The surface that this binder covers runs across a helix, neighboring strands and several loops of a YdhG-like domain-containing protein from the Patescibacteria group. The binder, a minibinder of 68 residues, faces it mainly with its first two helices. All the structures and effects we discuss come from computation, and none from experiment.

Here is the target: MNNDLKAKLGDKWLVFNKLHQFILSLSPEMECRLCTVYVRYMLGNNIIAVVYFRGKFVSSCQLDVGFAFKGKPKNHSFINAKYMNYPNINYSIKLKNSNDITKKLTDIIKSMIILNPSKKSYAK

And here is the starting binder: MPPLTPEDREQILRFYRRRYEWARRRFGPDQAEAVFREMLRRNRQFTGPIFGLSDEEAAALVEEVLRE

The predicted pose of the binder on its target:
Amino acid sequence: MNNDLKAKLGDKWLVFNKLHQFILSLSPEMECRLCTVYVRYMLGNNIIAVVYFRGKFVSSCQLDVGFAFKGKPKNHSFINAKYMNYPNINYSIKLKNSNDITKKLTDIIKSMIILNPSKKSYAK
Amino acid sequence: MPPLTPEDREQILRFYRRRYEWARRRFGPDQAEAVFREMLRRNRQFTGPIFGLSDEEAAALVEEVLRE
């Protein structure tokens, strides 16, 4: 069975895809992996973000998105992500639609997210 | 599987082009293609399973970028 996430997300696809494009834009070395209930974003071995689209944290109408932040963002929509129990992921936000992803939000994420240079070599 | 919309296809191509240009700048033109292919091989899931592409369909988009 094909696992087309776009088809599975339905109403959540637009917000997911906008977020996906933004996270991938943070580094040309950003990798991701589709898992059963989330997408994981990585720079080398460092987990940078997780986007839950299913599971016990997530209502049917929203995404639950965790980031590896330098500290507590000055934005009341972010909460502590300890409940996710995910390495490096310390703050999260719930997003319902693409209009929730504003320039103000993406500027906060850019300023707070930890983007260590990849140590992987692609050349021989 | 539903075919990619033109918008989804262009999104994928745009991200592939950005990564190829980064590989050219970082590693030079002689290694850029090999680096680009390895980056996408390691990360085949960010466009394939998310958009429902097969490995063959994704490889075809890679070749399109390299021919530009």

Each round mutates the parent sequence, meaning the best binder so far, and is compared with it. Mutated residues always belong to the binder, and the residues they touch belong to the target.

We begin with Asn43Leu/Ile50Ala. In the second helix, Asn43 hydrogen-bonds to the target backbone at Met30 and Cys32, while Ile50 lies against Leu5 and Trp13 and makes backbone hydrogen bonds to Leu5 and Lys6. The pair is predicted to impair binding severely, and no reliable complex emerges. Leucine cannot replace the amide's hydrogen bonds and alanine fills less space, so either could be responsible.

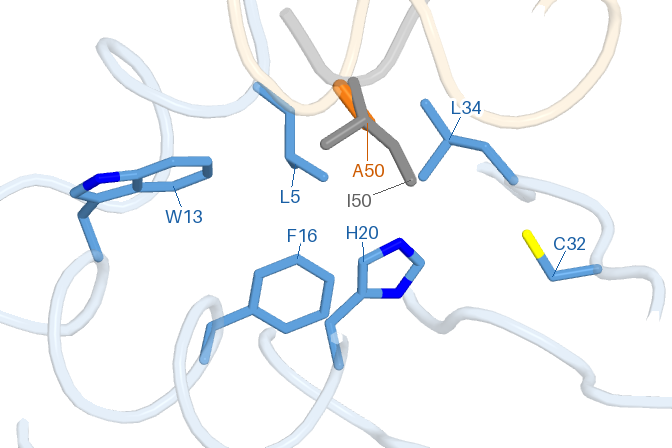
Ile50Ala near target Leu5, Trp13 and Phe16, with the old side chain gray, the new one orange and the target's residues blue. Dashes in these pictures mark polar contacts in a single prediction; the discussion ignores those that don't recur across predictions.

Next is Arg18Tyr, at a first-helix position with no lasting target contact. It is computed to be favorable and enters the parent sequence. The tyrosine hydrogen-bonds to the backbone of target Ser25 and rests on Ser25, Ser27 and Pro28. Its flat ring probably suits this turn from helix into loop better than a flexible charged chain does.

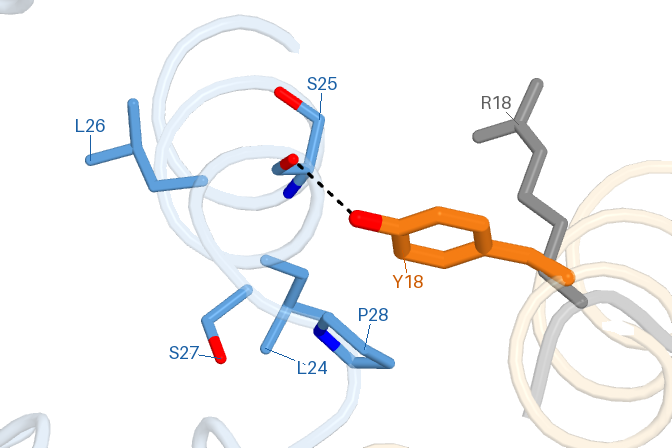
Arg18Tyr beside target Ser25, Ser27 and Pro28.

Round three is Phe15Tyr/Glu38Arg. Phe15 touches target Gln21 and Leu24, and Glu38 touches Tyr122. Predicted binding is essentially unchanged, so the parent stays. Tyr15 keeps only Leu24, while Arg38 keeps Tyr122 and adds a hydrogen bond to its backbone. Binder Arg42 trades its hydrogen bond to target Ser121 for a salt bridge with Glu31. Gains and losses may simply cancel.

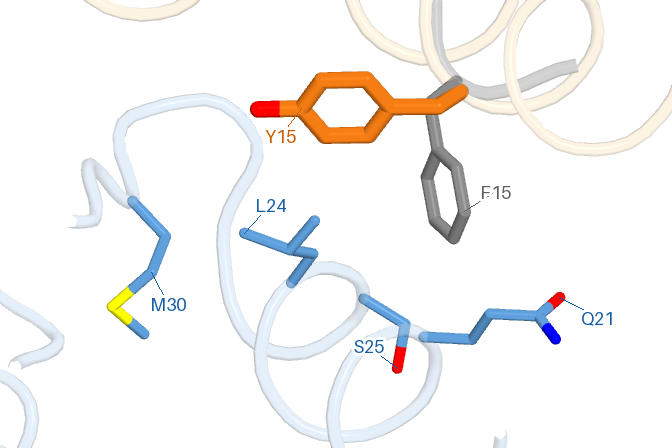
Phe15Tyr with target Gln21 and Leu24.

Phe15Tyr returns in Phe15Tyr/Arg19Gly/Phe46Lys. Arg19 hydrogen-bonds to the target backbone at Pro28 and Met30, and Phe46, like Phe15, contacts Leu24. The predicted effect is strongly negative, with no trustworthy binding mode. Since Tyr15 was tolerated a round ago, suspicion falls on the others: glycine removes a side chain and tends to weaken a helix, and lysine brings charge to a nonpolar contact.

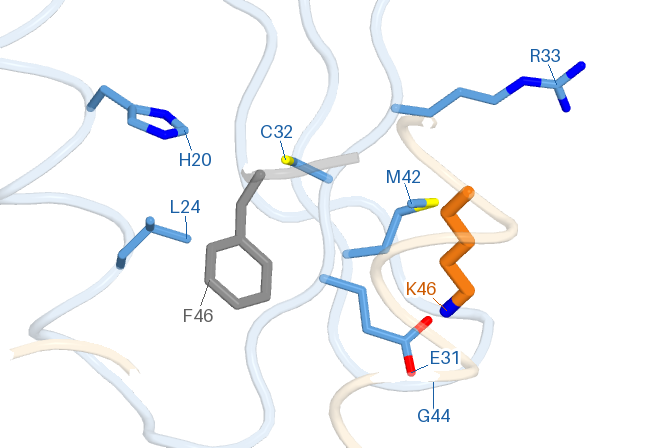
Phe46Lys, overlaid on the parent's pose, near target His20, Leu24 and Cys32.

Now consider Arg14His/Arg19His/Arg42Ser. Arg14 only grazes target Gln21, Arg19 reaches the Pro28 loop, and Arg42 leans on Tyr122 while bonding to the Ser121 backbone. Together these are computed to be highly unfavorable, leaving the binder's placement uncertain. The shorter side chains may fail to reach the target's loops.

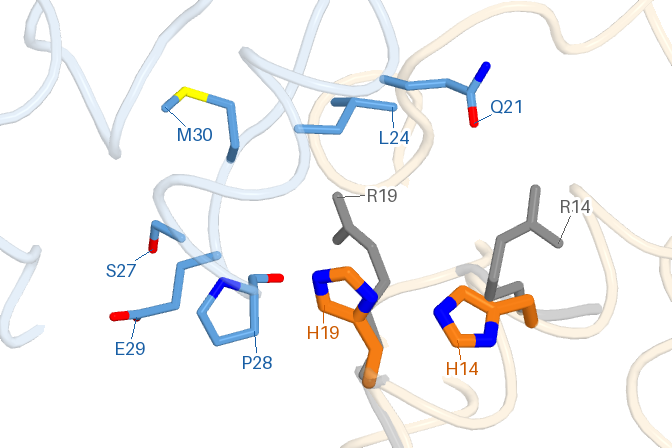
Arg19His and Arg14His, overlaid on the parent's pose, with target Gln21, Pro28 and Met30.

Glu38Ile/Arg42Leu makes two charged neighbors of target Tyr122 hydrophobic. Binding is predicted to be greatly impaired, and the model settles on no dependable complex. Leucine cannot supply the arginine's hydrogen bond, and this site may need polar tips as well as carbon against the ring.

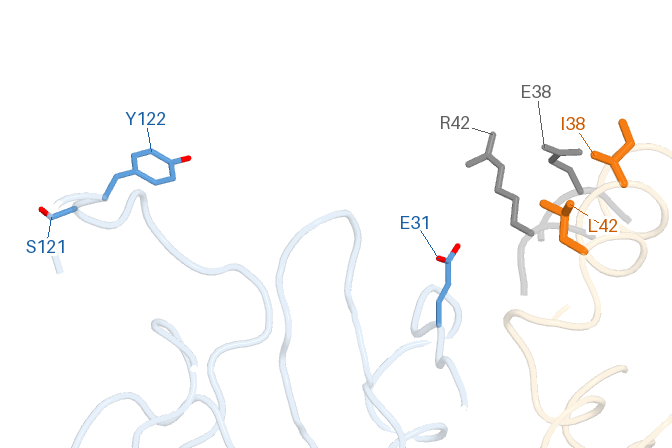
Arg42Leu and Glu38Ile near target Glu31, Ser121 and Tyr122.

In Arg42Leu/Gly52His, the same mutation at the Ser121 and Tyr122 contact joins one at a loop glycine that brushes target Asp4. Again the predicted effect is strongly negative and the pose unresolved. Every variant lacking Arg42 has fared badly, which suggests that it matters, although none changes it alone.

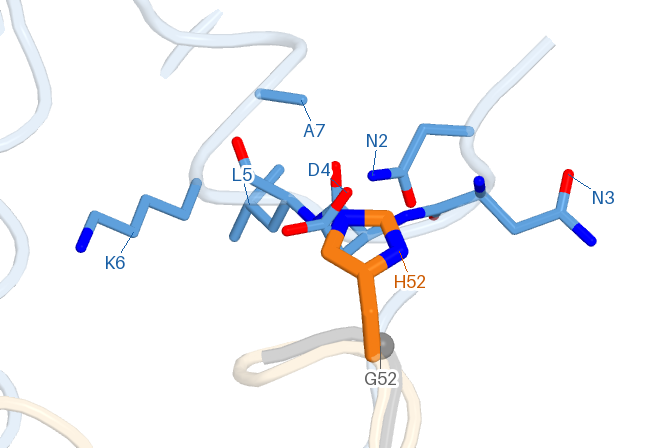
Gly52His, overlaid on the parent's pose, beside target Asn3, Asp4 and Leu5.

Round eight brings Asp8Asn/Arg14Leu. Asp8 forms a salt bridge with target Lys6, whereas Arg14 hardly meets Gln21. This combination is computed to be very unfavorable and yields no credible pose. Neutralizing the salt bridge is a plausible cause, but the leucine may contribute.

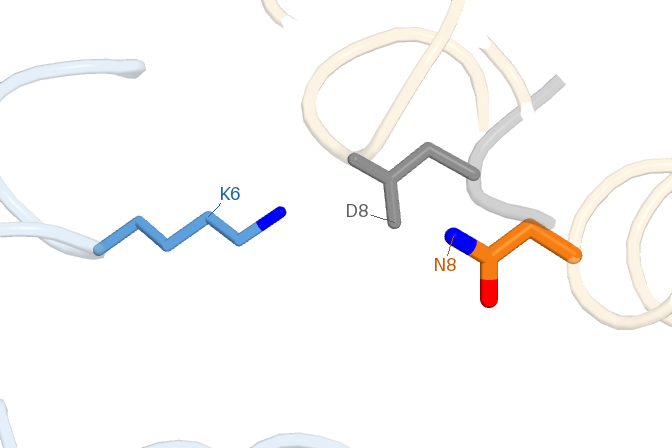
Asp8Asn with target Lys6.

We turn to Pro2Arg/Phe15Trp. Pro2 has no consistent partner, and Phe15 sits on target Gln21 and Leu24. The pair is predicted to improve binding, and both mutations are carried forward. Arg2 forms a salt bridge with target Asp4, and Trp15 stays on Leu24. The new charge pair or the broader ring could explain the gain.

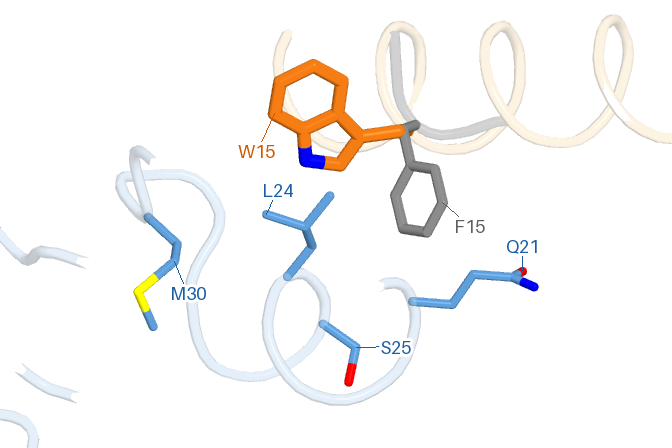
Phe15Trp with target Gln21, Leu24 and Ser25.

Val35Gly removes a second-helix side chain that touches target Tyr122. On its own, it has a large negative predicted effect. That contact disappears, and far away binder Arg2 loses its salt bridge and Ile50 its backbone hydrogen bonds, although other contacts form. Less packing and a more flexible helix may let the binder shift.

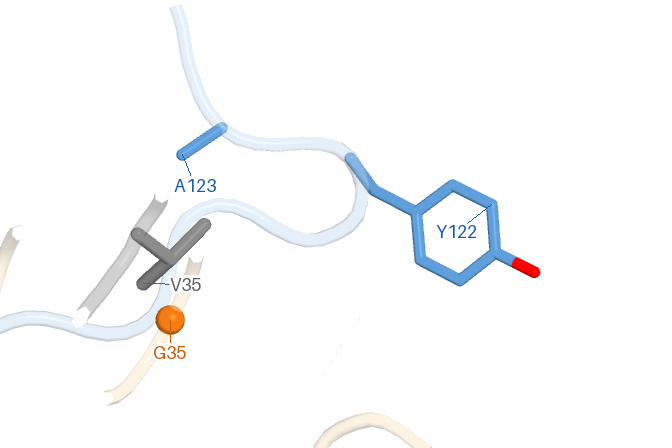
Val35Gly next to target Tyr122 and Ala123.

Then comes Asp8Glu/Pro49Glu. Asp8 pairs with target Lys6, and Pro49 touches Leu34 and makes a backbone hydrogen bond to Leu5. The result is computed to be unfavorable. Glu8 preserves the salt bridge and Glu49 still meets Leu34, but binder positions 49 and 50 lose their backbone hydrogen bonds as Ile50 gains other packing. A carboxylate may be a poor neighbor for Leu34.

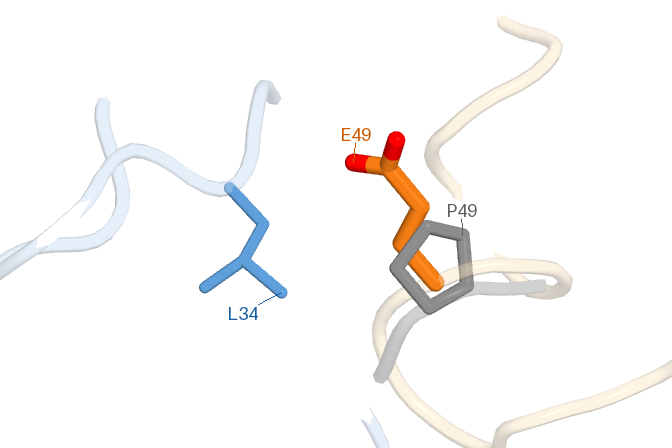
Pro49Glu against target Leu34.

Phe51Pro replaces a ring that rests on target Trp13. It is predicted to impair binding sharply, with no convincing complex. Beyond removing the ring, proline may distort the end of the second helix.

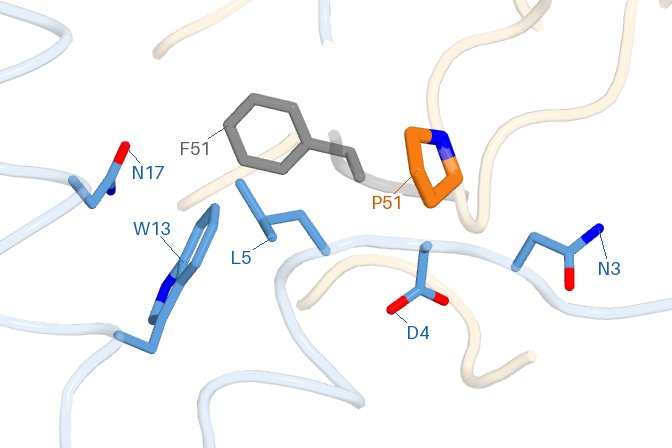
Phe51Pro, overlaid on the parent's pose, near target Leu5, Trp13 and Asn17.

Round thirteen tests Met39Ile, another contact with target Tyr122. The predicted effect is negative, so this parent keeps methionine. Isoleucine still touches Tyr122, while binder Pro49 loses target Leu34. The contacts offer no clear explanation for that distant change.

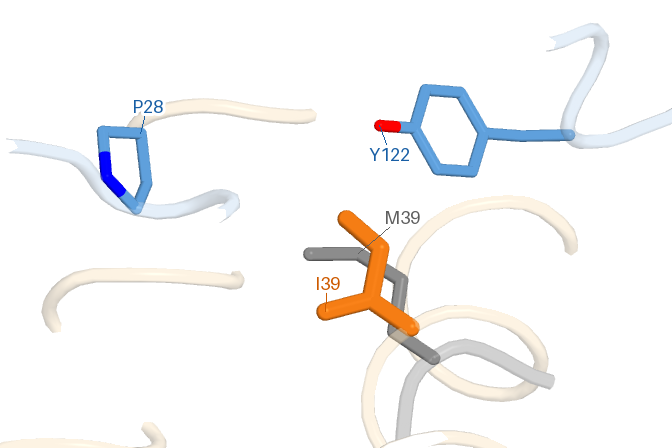
Met39Ile with target Pro28 and Tyr122.

Thr47Glu/Pro49Val/Ile50Met comes next. Thr47 has no regular partner, Pro49 and Ile50 touch target Leu34 and Trp13 respectively, and their backbones bond to the Leu5 region. The trio is computed to be favorable and becomes the parent sequence. Glu47 makes no lasting contact, and Val49 keeps the proline's interactions. Met50 gives up its backbone hydrogen bonds but spreads over target Leu5, Trp13, Phe16 and His20, while binder Phe51 leaves Trp13 and Arg42 gains a salt bridge with target Glu31. Flexible methionine may fill this largely nonpolar patch better, though the credit cannot be divided.

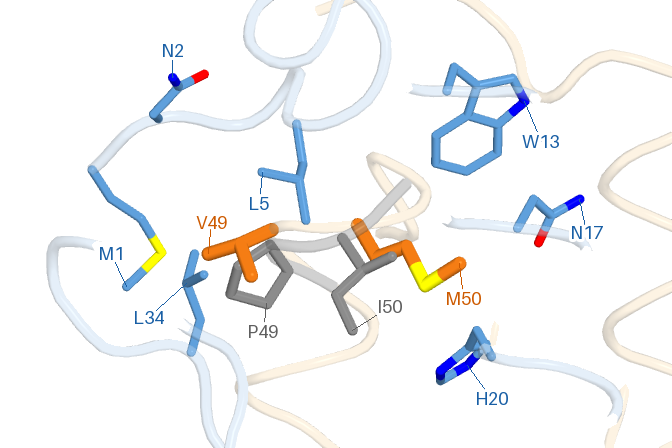
Ile50Met and Pro49Val among target Leu5, Trp13, His20 and Leu34.

Now we have Val35Ala/Phe46Tyr. Val35 touches target Tyr122, and Phe46 by this stage nestles among His20, Cys32, Arg33, Leu34 and Val39. Binding is predicted to be much impaired. Ala35 still reaches Tyr122, but Tyr46 retains only His20 and Cys32, and binder Arg42 loses its salt bridge. The pocket may not accommodate a hydroxyl, and the smaller residue at 35 may also cost something.

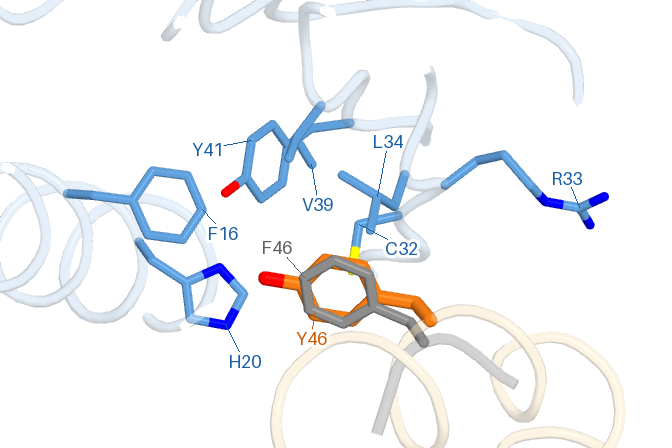
Phe46Tyr among target His20, Cys32, Leu34 and Val39.

Round sixteen is Met39Ile/Glu57Gln. Met39 now touches target Pro28 as well as Tyr122, and Glu57, in the third helix, has no steady partner. Here the predicted effect is positive, and both mutations are kept. Ile39 touches only Tyr122 and Gln57 stays out of contact. Binder Trp15 gains a hydrogen bond to target Gln21, while Arg19 loses one to Pro28. Since Met39Ile alone was computed to be unfavorable earlier, the difference may lie in Gln57 or in the changed parent; the contacts do not settle it.

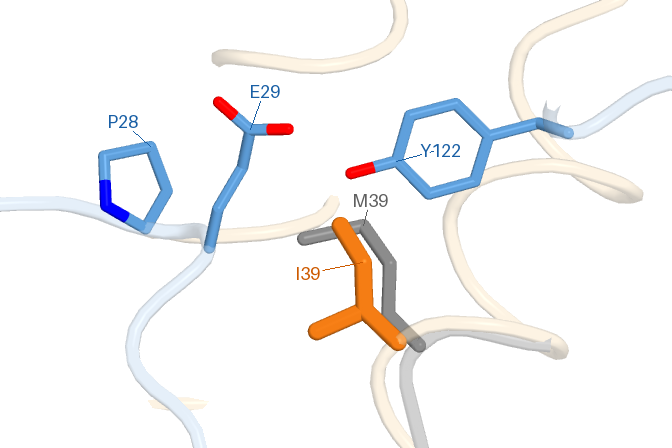
Met39Ile near target Pro28, Glu29 and Tyr122.

With Trp22Gln/Asn43Leu, we change a ring lying on target Pro28 and Glu29 and the amide that bonds to the Met30 and Cys32 backbone. The pair is computed to be strongly unfavorable, with no well-defined pose. Both variants containing Leu43 fare this way, consistent with a need for those hydrogen bonds, though losing the tryptophan could be enough.

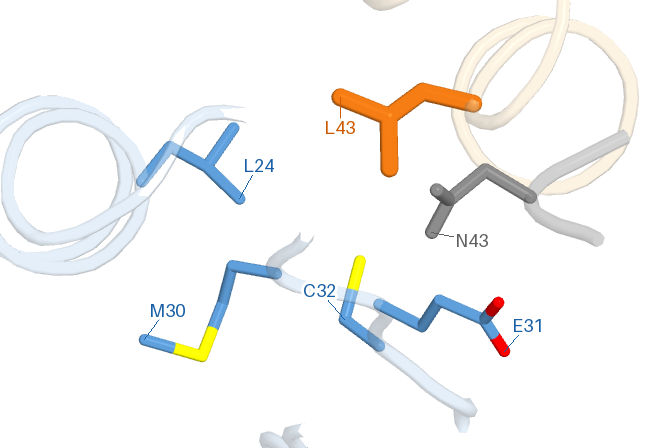
Asn43Leu beside target Met30, Glu31 and Cys32.

The best design is therefore the one from round sixteen, carrying Pro2Arg/Phe15Trp/Arg18Tyr/Met39Ile/Thr47Glu/Pro49Val/Ile50Met/Glu57Gln. It is predicted to bind far better than the starting binder, with a confidently modelled interface.

Its sequence is: MRPLTPEDREQILRWYRYRYEWARRRFGPDQAEAVFREILRRNRQFEGVMFGLSDEQAAALVEEVLRE

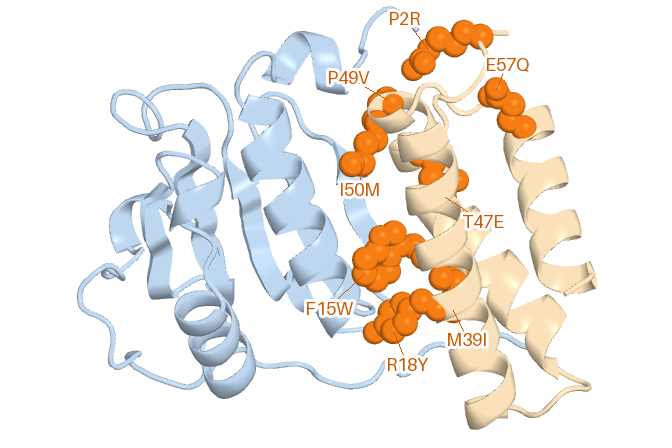
The final complex, with the target pale blue, the binder pale orange and the side chains that differ from the start as orange spheres.

So what does this target want? Along the binder's first helix, the predictions favor aromatic rings: Trp15 on target Gln21, Leu24 and Ser25, Tyr18 on Ser25, Ser27 and Pro28, and Trp22 on Pro28 and Glu29. Of these, only Tyr18 was tested alone. From the second helix they favor nonpolar side chains, with Phe46 and Met50 filling the patch around target Leu5, Phe16 and His20, Val49 on Leu34, and Val35 helping to enclose Tyr122. The preference at binder position 39 appears to depend on context.

The predictions also favor keeping the binder's polar contacts: an acid at position 8 for target Lys6, Arg19 by Pro28, Arg42 between Glu31 and Tyr122, and Asn43 on the backbone of Met30 and Cys32. They argue against glycine at 35 and proline at 51 and, on the weaker evidence of combined mutations, against leucine at 42 or 43, a charge or hydroxyl at 46, and an acid at 49.